# Mutating a nanobody against a DUF4332 domain-containing protein

The target was a DUF4332 domain-containing protein from a Candidatus Lokiarchaeota archaeon.

Target sequence: MEIIKYLGDLLAEKLDIKPAAARGLLKLGIMDRFGPFKVLNQLNFNDYKEVIQHEVKNRLELLEISNIEAIIEWLINSLVENQSIITLGEV

Starting nanobody, numbered sequentially along the chain: EVQLVESGGGLVQAGGSLRLSCAASGSIAGITIMGWYRQAPGKQRVVVASILDTGRIDYSNSVKGRFTISRDNAKNTVYLQMNSLKPEDTAVYYCWLEDLDQTEYWGQGTQVTVSS

Backbone model:
Amino acid sequence: MEIIKYLGDLLAEKLDIKPAAARGLLKLGIMDRFGPFKVLNQLNFNDYKEVIQHEVKNRLELLEISNIEAIIEWLINSLVENQSIITLGEV
Amino acid sequence: EVQLVESGGGLVQAGGSLRLSCAASGSIAGITIMGWYRQAPGKQRVVVASILDTGRIDYSNSVKGRFTISRDNAKNTVYLQMNSLKPEDTAVYYCWLEDLDQTEYWGQGTQVTVSS
């Protein structure tokens, strides 16, 4: 939860959309890969990386967002820099 | 305001079929997931099936192969076709949806009773 909030708030600023909608995009990417009932604290770094590289990318393409490759690279770098948030697990 | 209206519940004998429908009305920004939960007497509400806007479908193991979920995006309606019904399927069935802003909406529930 905390990593979704952190990355989502940054993504919202990048895309000029509401923070809730950006967090929703990340959550939808997770649901696209694992289903809507996956417990988020069971996801590890590689799970988030794969979701960003594939499922979130697909969602951005559906929204016809420009510069998707740069956004995905930026999200991955932000994930790497904030890996410790993932290990907090519950929020 | 969004309202979910369920229909199609009732009493049926084991081995029979029912089709549940749930129509969403009101101003909805965009529906990302729709689904069904059920709650048997004295038990917790548990997931039955879900369908994403992308078409991804997920079933609980207890209903897989017997139930089929579908949605009509033009009507904002989700369906649950329930075949080969068993007494253990007896429960109140709730439709559920989530919009782009992660707001959850729940129906009032419809009773399904499967007699032996």
């Amino acid at each position: 939860m905390e990593i979704i909030k952190y990355l989502g708030d940054l993504l919202a600023e990048k895309l000029d959309i509401k923070p809730a909608a950006a967090r929703g995009l990340l959550k939808l990417g997770i649901m696209d890969r694992f289903g809507p009932f996956k417990v988020l604290n069971q996801l590890n770094f590689n799970d988030y990386k794969e979701v960003i590289q594939h499922e979130v990318k697909n969602r951005l393409e559906l929204l016809e967002i420009s510069n998707i490759e740069a956004i995905i690279e930026w999200l991955i770098n932000s994930l790497v820099e904030n890996q410790s948030i993932i290990t907090l697990g519950e929020v | 305001e969004v309202q979910l209206v369920e229909s199609g519940g009732g009493l049926v004998q084991a081995g029979g079929s029912l089709r549940l429908s749930c129509a969403a009305s009101g101003s909805i920004a965009g529906i990302t997931i729709m689904g069904w939960y059920r709650q048997a007497p004295g038990k917790q509400r548990v997931v039955v099936a879900s369908i994403l806007d992308t078409g991804r479908i997920d079933y609980s193991n207890s209903v897989k192969g017997r139930f089929t979920i579908s949605r009509d995006n033009a009507k904002n309606t989700v369906y649950l076709q329930m075949n080969s019904l068993k007494p253990e399927d007896t429960a109140v069935y709730y439709c559920w949806l989530e919009d782009l802003d992660q707001t959850e909406y729940w129906g009032q529930g419809t009773q399904v009773t499967v007699s032996s």

The structures were modeled rather than measured, so every effect on binding described here is a prediction.

## Design 1: L52E, D53Y and D101Y

Combining L52E and D53Y in CDR2 with D101Y in CDR3 gave a design that ranked worse than the starting nanobody, which remained the template, the best design so far. In the template, Leu52 packed against target Met31, Asp53 formed a salt bridge with target Arg59, and Asp101 only grazed target Lys18, Ala20 and Ala21. The mutant could not be placed reliably on the target. Putting a charge at a hydrophobic contact and removing a salt bridge were both plausible causes, but their effects could not be separated.

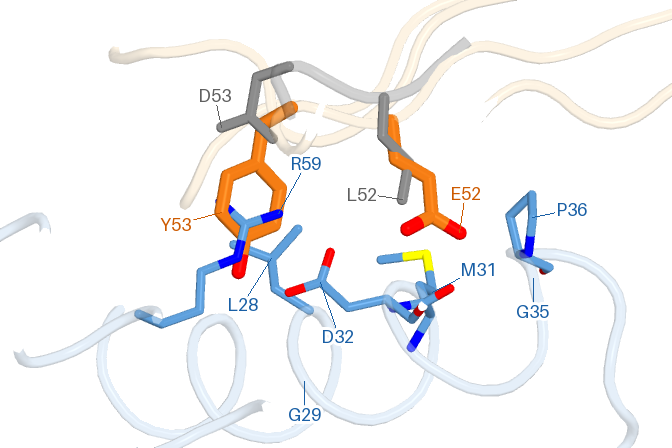
L52E and D53Y near target Met31 and Arg59, with the variant laid onto the template's pose; old side chains are gray, new ones orange and target residues blue. In every panel, a dashed line is a polar contact in that particular model; the text counts only contacts that most of the models share.

## Design 2: L52H

On its own, L52H also scored below the template. Leucine had offered a nonpolar surface to target Met31, whereas histidine brought a flat, polar ring, and no dependable binding arrangement emerged.

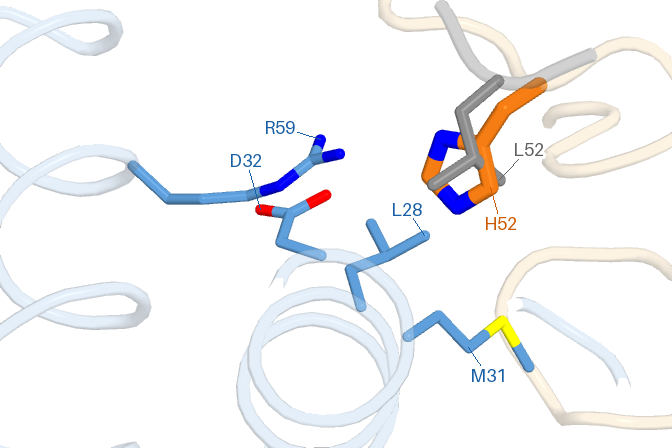
L52H beside target Leu28, Met31, Asp32 and Arg59.

## Design 3: L52T

The L52T design was inferior by the score, and its position on the target was uncertain. Threonine is shorter than leucine and carries a hydroxyl group, so it may have been unable to reach and cover target Met31.

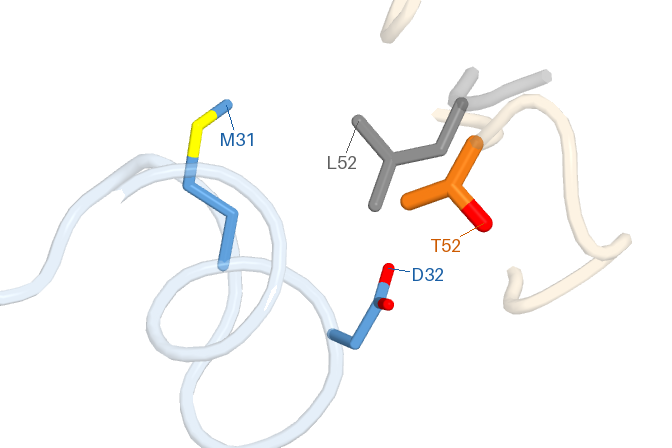
L52T with target Met31 and Asp32.

## Design 4: L52F

With L52F, the nanobody was expected to be a weaker binder than the template. Phenylalanine kept the position hydrophobic, yet the complex was again poorly defined. This suggested that the contact with target Met31 depended on shape as well as on nonpolar character.

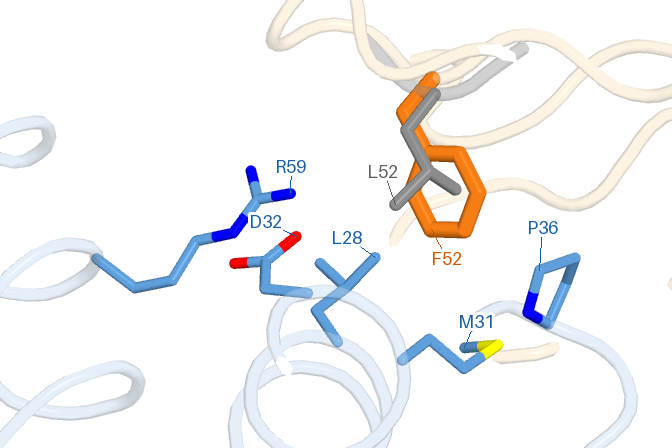
L52F among target Leu28, Met31, Asp32, Pro36 and Arg59.

## Design 5: L52N

L52N ranked worse, and the template kept Leu52. Asparagine branches like leucine but ends in a polar amide, and it gave no trustworthy complex. Together, the substitutions implied that target Met31 was best matched by a partner that was both aliphatic and leucine-sized.

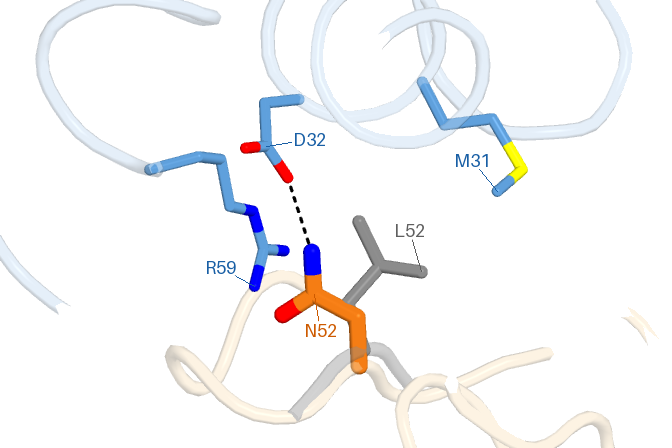
L52N next to target Met31, Asp32 and Arg59.

## Design 6: T54I

The CDR2 mutation T54I scored above the template and replaced it. Thr54 had hardly reached target Asp32 and Arg59, whereas the larger isoleucine packed against Asp32. Even a charged residue has carbon atoms that a nonpolar neighbor can cover, which may explain the gain. The improvement came although binder Arg56 lost its packing against Asp32 and its hydrogen bond to that residue's backbone.

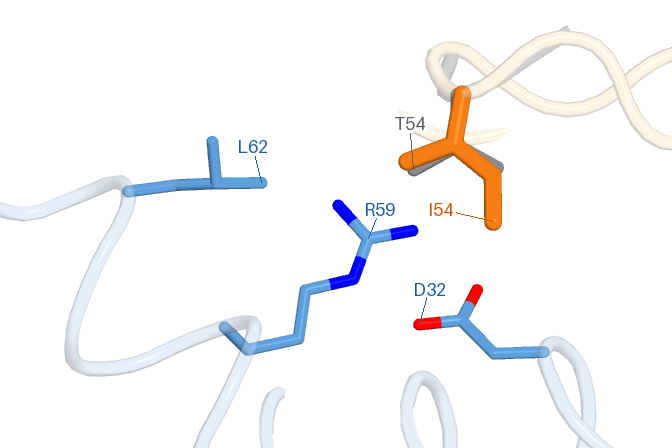
T54I with target Asp32, Arg59 and Leu62.

## Design 7: R56Q

R56Q, also in CDR2, was far inferior by the score and was discarded. In the template, Arg56 hydrogen-bonded to the backbone of target Arg33 and Phe34 and lay against Phe34 and Gly35, where a helix gives way to a loop. With glutamine, no reliable complex was found. Backbone carbonyls at the end of a helix attract positive groups, and a shorter, neutral side chain probably served them poorly.

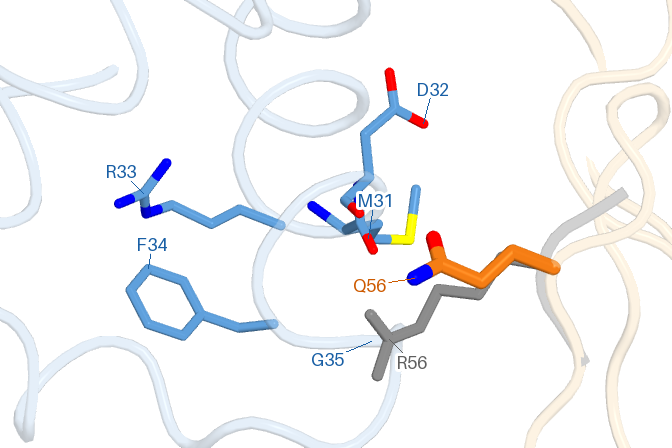
R56Q near target residues Met31 to Gly35, with the variant laid onto the template's pose.

## Design 8: I33L

In CDR1, I33L ranked better and was carried forward. Both side chains packed against target Pro36, so the contacts did not explain the gain. Leucine branches farther from the backbone than isoleucine and may simply have fitted the proline ring more comfortably.

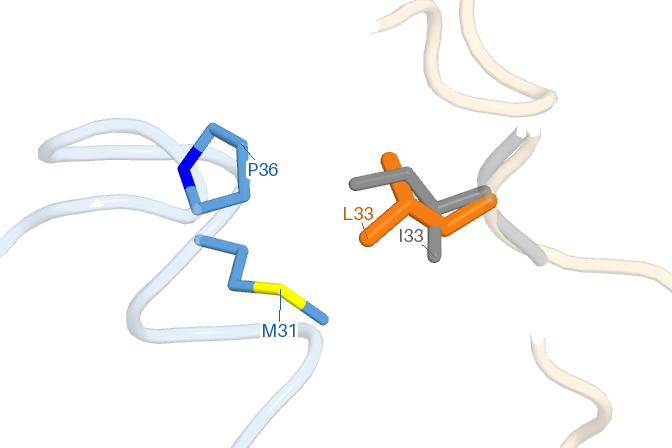
I33L beside target Met31 and Pro36.

## Design 9: D101E

The D101E design was expected to be a stronger binder and became the template. Asp101 in CDR3 had by now formed a salt bridge with target Lys18. Glutamate preserved it and also packed against target Ala20 and Ala21. The extra methylene group apparently added contact with the helix while keeping the charge within reach of the lysine.

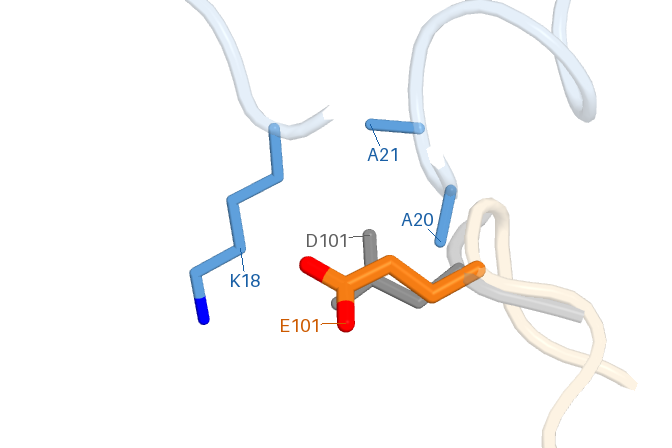
D101E with target Lys18, Ala20 and Ala21.

## Design 10: L100I

L100I, at the neighboring CDR3 position, was superior by the score and was retained. Leucine and isoleucine both covered target Ala21, Gly24, Leu25 and Leu28, a helix face where small residues leave room for a hydrophobic side chain. The partners were unchanged, so a better fit could only be inferred. Design 8 had favored the opposite exchange, a sign that the preferred isomer depended on the site.

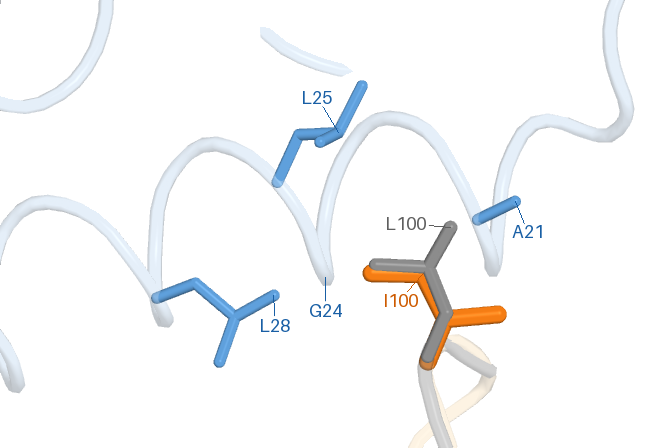
L100I against target Ala21, Gly24, Leu25 and Leu28.

## Design 11: T32V

T32V in CDR1 scored about level with the template, which kept threonine. The two side chains have nearly the same shape, and each packed against target Leu28. Exchanging the hydroxyl for a methyl group seemed to matter little at this contact.

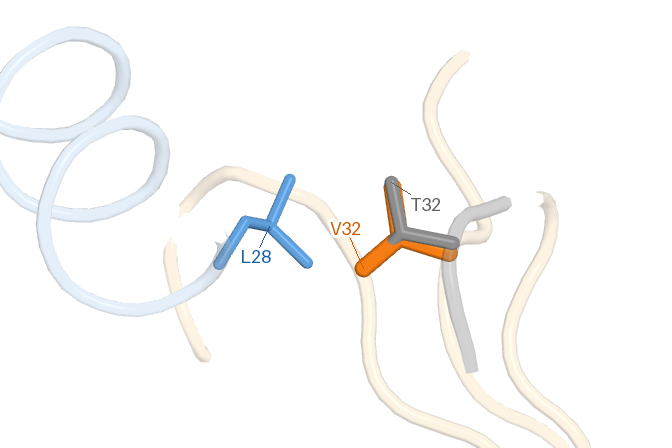
T32V beside target Leu28.

## Design 12: I54F

The I54F design ranked worse and was set aside. Ile54 had rested on target Asp32, but phenylalanine lay against Arg59 and Leu62 on another target helix, and binder Arg56 lost contact with target Phe34. The new partners were reasonable ones for a hydrophobic residue, so the bulk or rigidity of the ring may have been the difficulty.

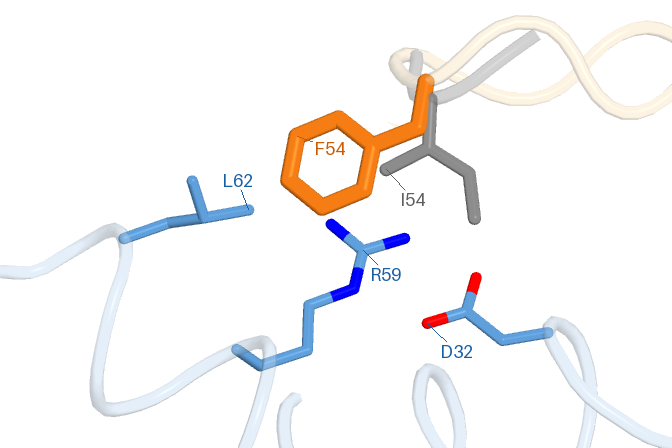
I54F with target Asp32, Arg59 and Leu62.

## Design 13: D53Q, R56Y and I100Y

Together, D53Q, R56Y and I100Y scored far below the template, and none was kept. They removed the charge that paired Asp53 with target Arg59, replaced the arginine that here bonded to the backbone of target Asp32 and Arg33, and put a large ring where Ile100 had fitted the target helix. No convincing complex remained. Three contact regions had changed at once, so the loss could not be assigned to any one mutation.

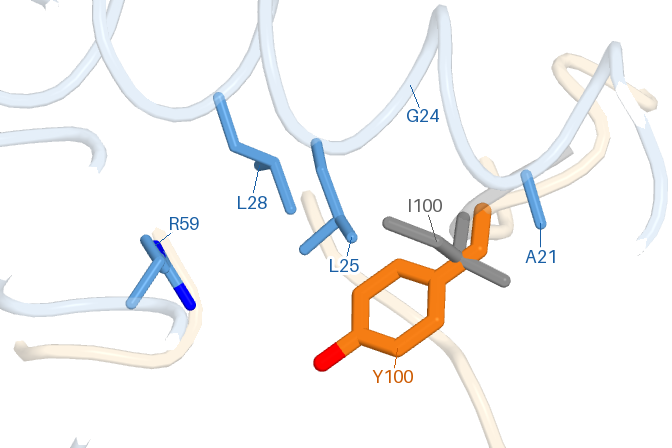
I100Y near target Ala21, Gly24, Leu25, Leu28 and Arg59, with the variant laid onto the template's pose.

## Design 14: D58L

D58L in CDR2 was expected to be a much weaker binder and was rejected. Asp58 had packed against target Pro36, and leucine reached both Pro36 and Phe37. Elsewhere, binder Leu33 gained contact with target Met31 and binder Ser50 with Pro36, while binder Arg56 lost target Phe34.

The added packing did not account for so large a decline. One possibility was that the exposed backbone of this target loop needed a polar neighbor despite its hydrophobic side chains.

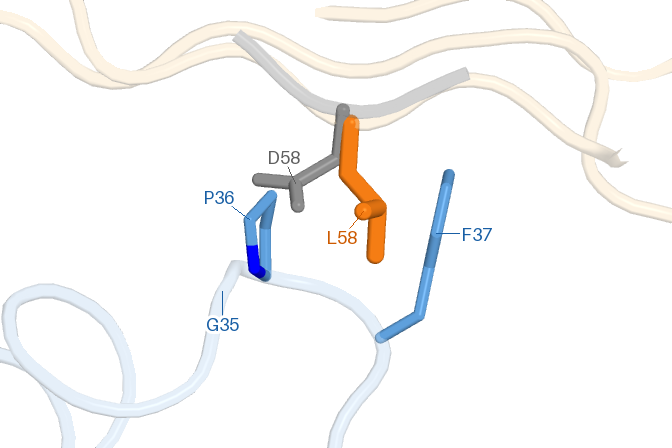
D58L beside target Gly35, Pro36 and Phe37.

## Design 15: T32V, D53E and Q102Y

A design carrying T32V, D53E and Q102Y ranked far worse, leaving the template unchanged. Its placement on the target was unreliable. T32V had been neutral alone, which cast suspicion on the other two. Glutamate kept the charge of Asp53 but may have been too long for the salt bridge with target Arg59. Tyrosine displaced Gln102 in CDR3, which had packed against target Gly24 and Lys27 and hydrogen-bonded to the lysine. Either or both could have been responsible.

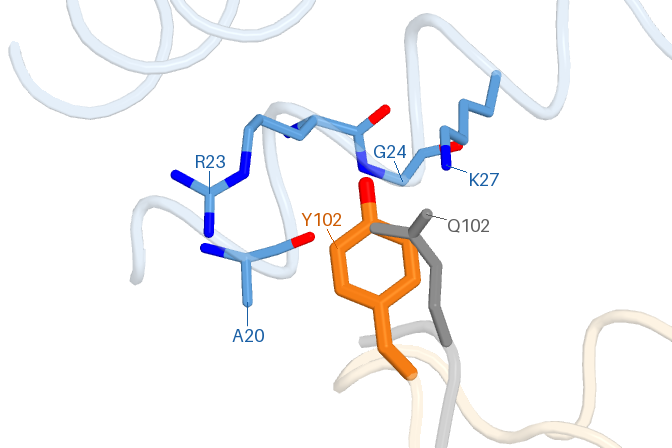
Q102Y near target Ala20, Arg23, Gly24 and Lys27, with the variant laid onto the template's pose.

## Design 16: S50L, I54L and R56K

The CDR2 mutations S50L, I54L and R56K were jointly superior by the score, and all three entered the template. Ser50 had touched target Phe37, whereas leucine covered both Pro36 and Phe37. Position 54 shifted from target Asp32 to Arg59 and Leu62, the partners seen in Design 12, now met by a smaller, flexible side chain. Lys56 kept the positive charge and the contact with target Gly35, but lost arginine's backbone hydrogen bonds and other packing.

Elsewhere, binder Leu33 reached target Met31, and binder Asp58 gained contact with target Gly35 and a hydrogen bond to the backbone of Phe37. Binder Gln102 no longer packed against target Gly24 and Lys27. Better coverage of the target loop may have outweighed the losses, although no single mutation could be credited.

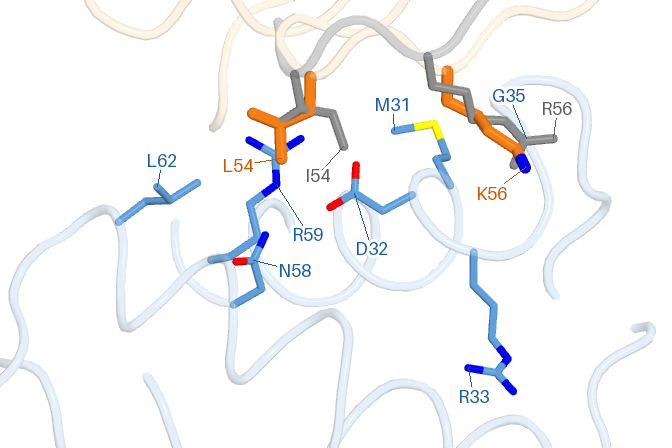
R56K and I54L with target Met31, Asp32, Arg33, Gly35, Asn58, Arg59 and Leu62.

## Design 17: I57W

I57W in CDR2 ranked about the same as the template and was not adopted. Isoleucine and tryptophan each only brushed target Pro36, so the large ring added little. Binder Asp58 lost its contact with target Gly35 and its hydrogen bond to the Phe37 backbone, suggesting that this bond alone did not explain the preference for aspartate.

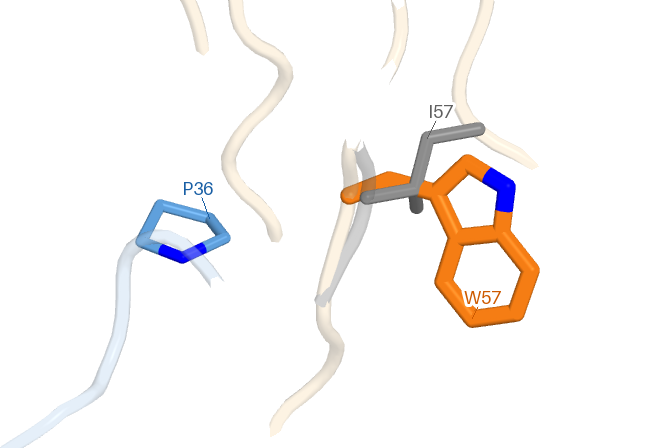
I57W near target Pro36.

## Design 18: Y59T

With Y59T, the score was essentially unchanged, and the template kept tyrosine. Both residues at this CDR2 position made only marginal contact with target Phe37, consistent with a site at the rim of the interface where size mattered little.

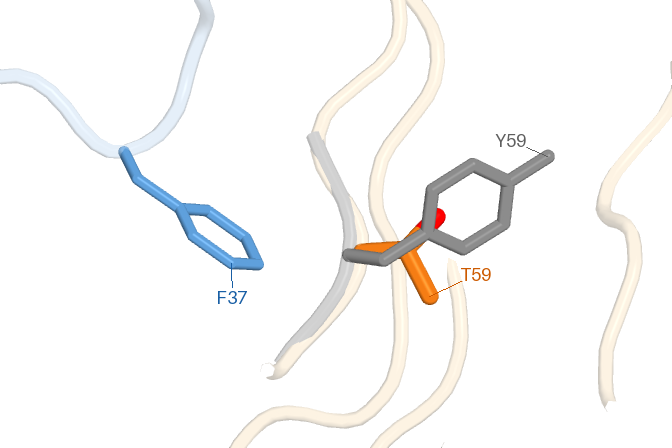
Y59T near target Phe37.

## Design 19: K56Y

K56Y scored far below the template, so lysine stayed. Lys56 had lain against target Gly35. The tyrosine design bound in a different orientation, with its ring against target Leu28, Arg59 and Leu63 and a hydrogen bond to Arg59. These contacts belonged to a rearranged complex and were not additions to the old one. As with R56Q, losing the positive charge may have undermined the original arrangement.

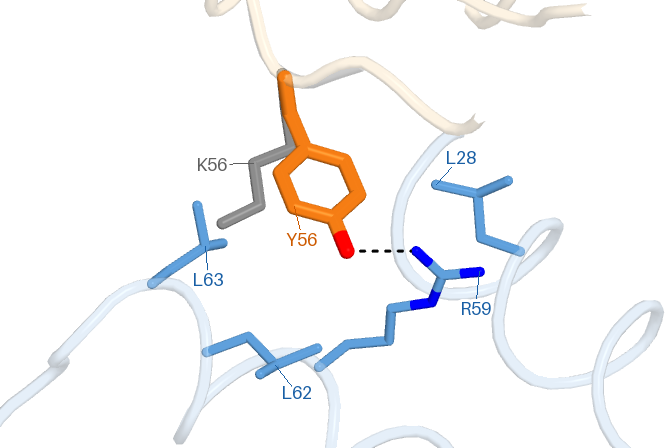
K56Y with target Leu28, Arg59, Leu62 and Leu63, with the old binder laid onto the new pose.

## The resulting nanobody

Design 16 was the best overall. It carried I33L, S50L, T54L, R56K, L100I and D101E, ranked far better than the starting nanobody, and had a confidently predicted interface.

Final sequence: EVQLVESGGGLVQAGGSLRLSCAASGSIAGITLMGWYRQAPGKQRVVVALILDLGKIDYSNSVKGRFTISRDNAKNTVYLQMNSLKPEDTAVYYCWLEDIEQTEYWGQGTQVTVSS

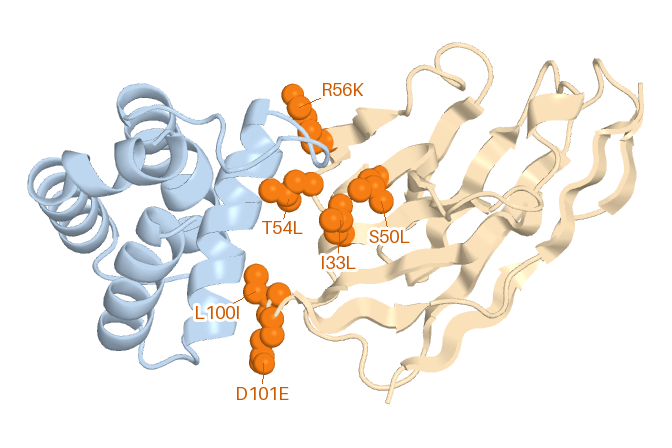
The whole final complex, with the target in pale blue, the binder in pale orange and side chains that differ from the start as orange spheres.

## What the target wants from a binder

The predictions favored aliphatic side chains of moderate size over the target's nonpolar patches. Binder Leu52 met target Met31 and tolerated none of the replacements tried, while Leu33 bridged Met31 and Pro36. Binder Leu50 and framework Val47 covered the target's Pro36 and Phe37 loop, and Leu54 lay against target Arg59 and Leu62. Binder Ile100 suited the target helix from Ala21 to Leu28.

Around this packing, the predictions favored glutamate at binder position 101 for target Lys18, arginine or lysine at 56 beside target Gly35, and aspartate at 58 along the loop. Binder Asp53, paired with target Arg59, and Gln102, hydrogen-bonded to target Lys27 and the Ala20 backbone, also appeared worth keeping, though they were changed only in combinations. Binder positions 32, 57 and 59 were indifferent to the substitutions tried.

The predictions argued against polar residues at binder position 52, aromatic rings at 52, 54 or 56, loss of the charge at 56, and leucine at 58, even where a mutation made new contacts.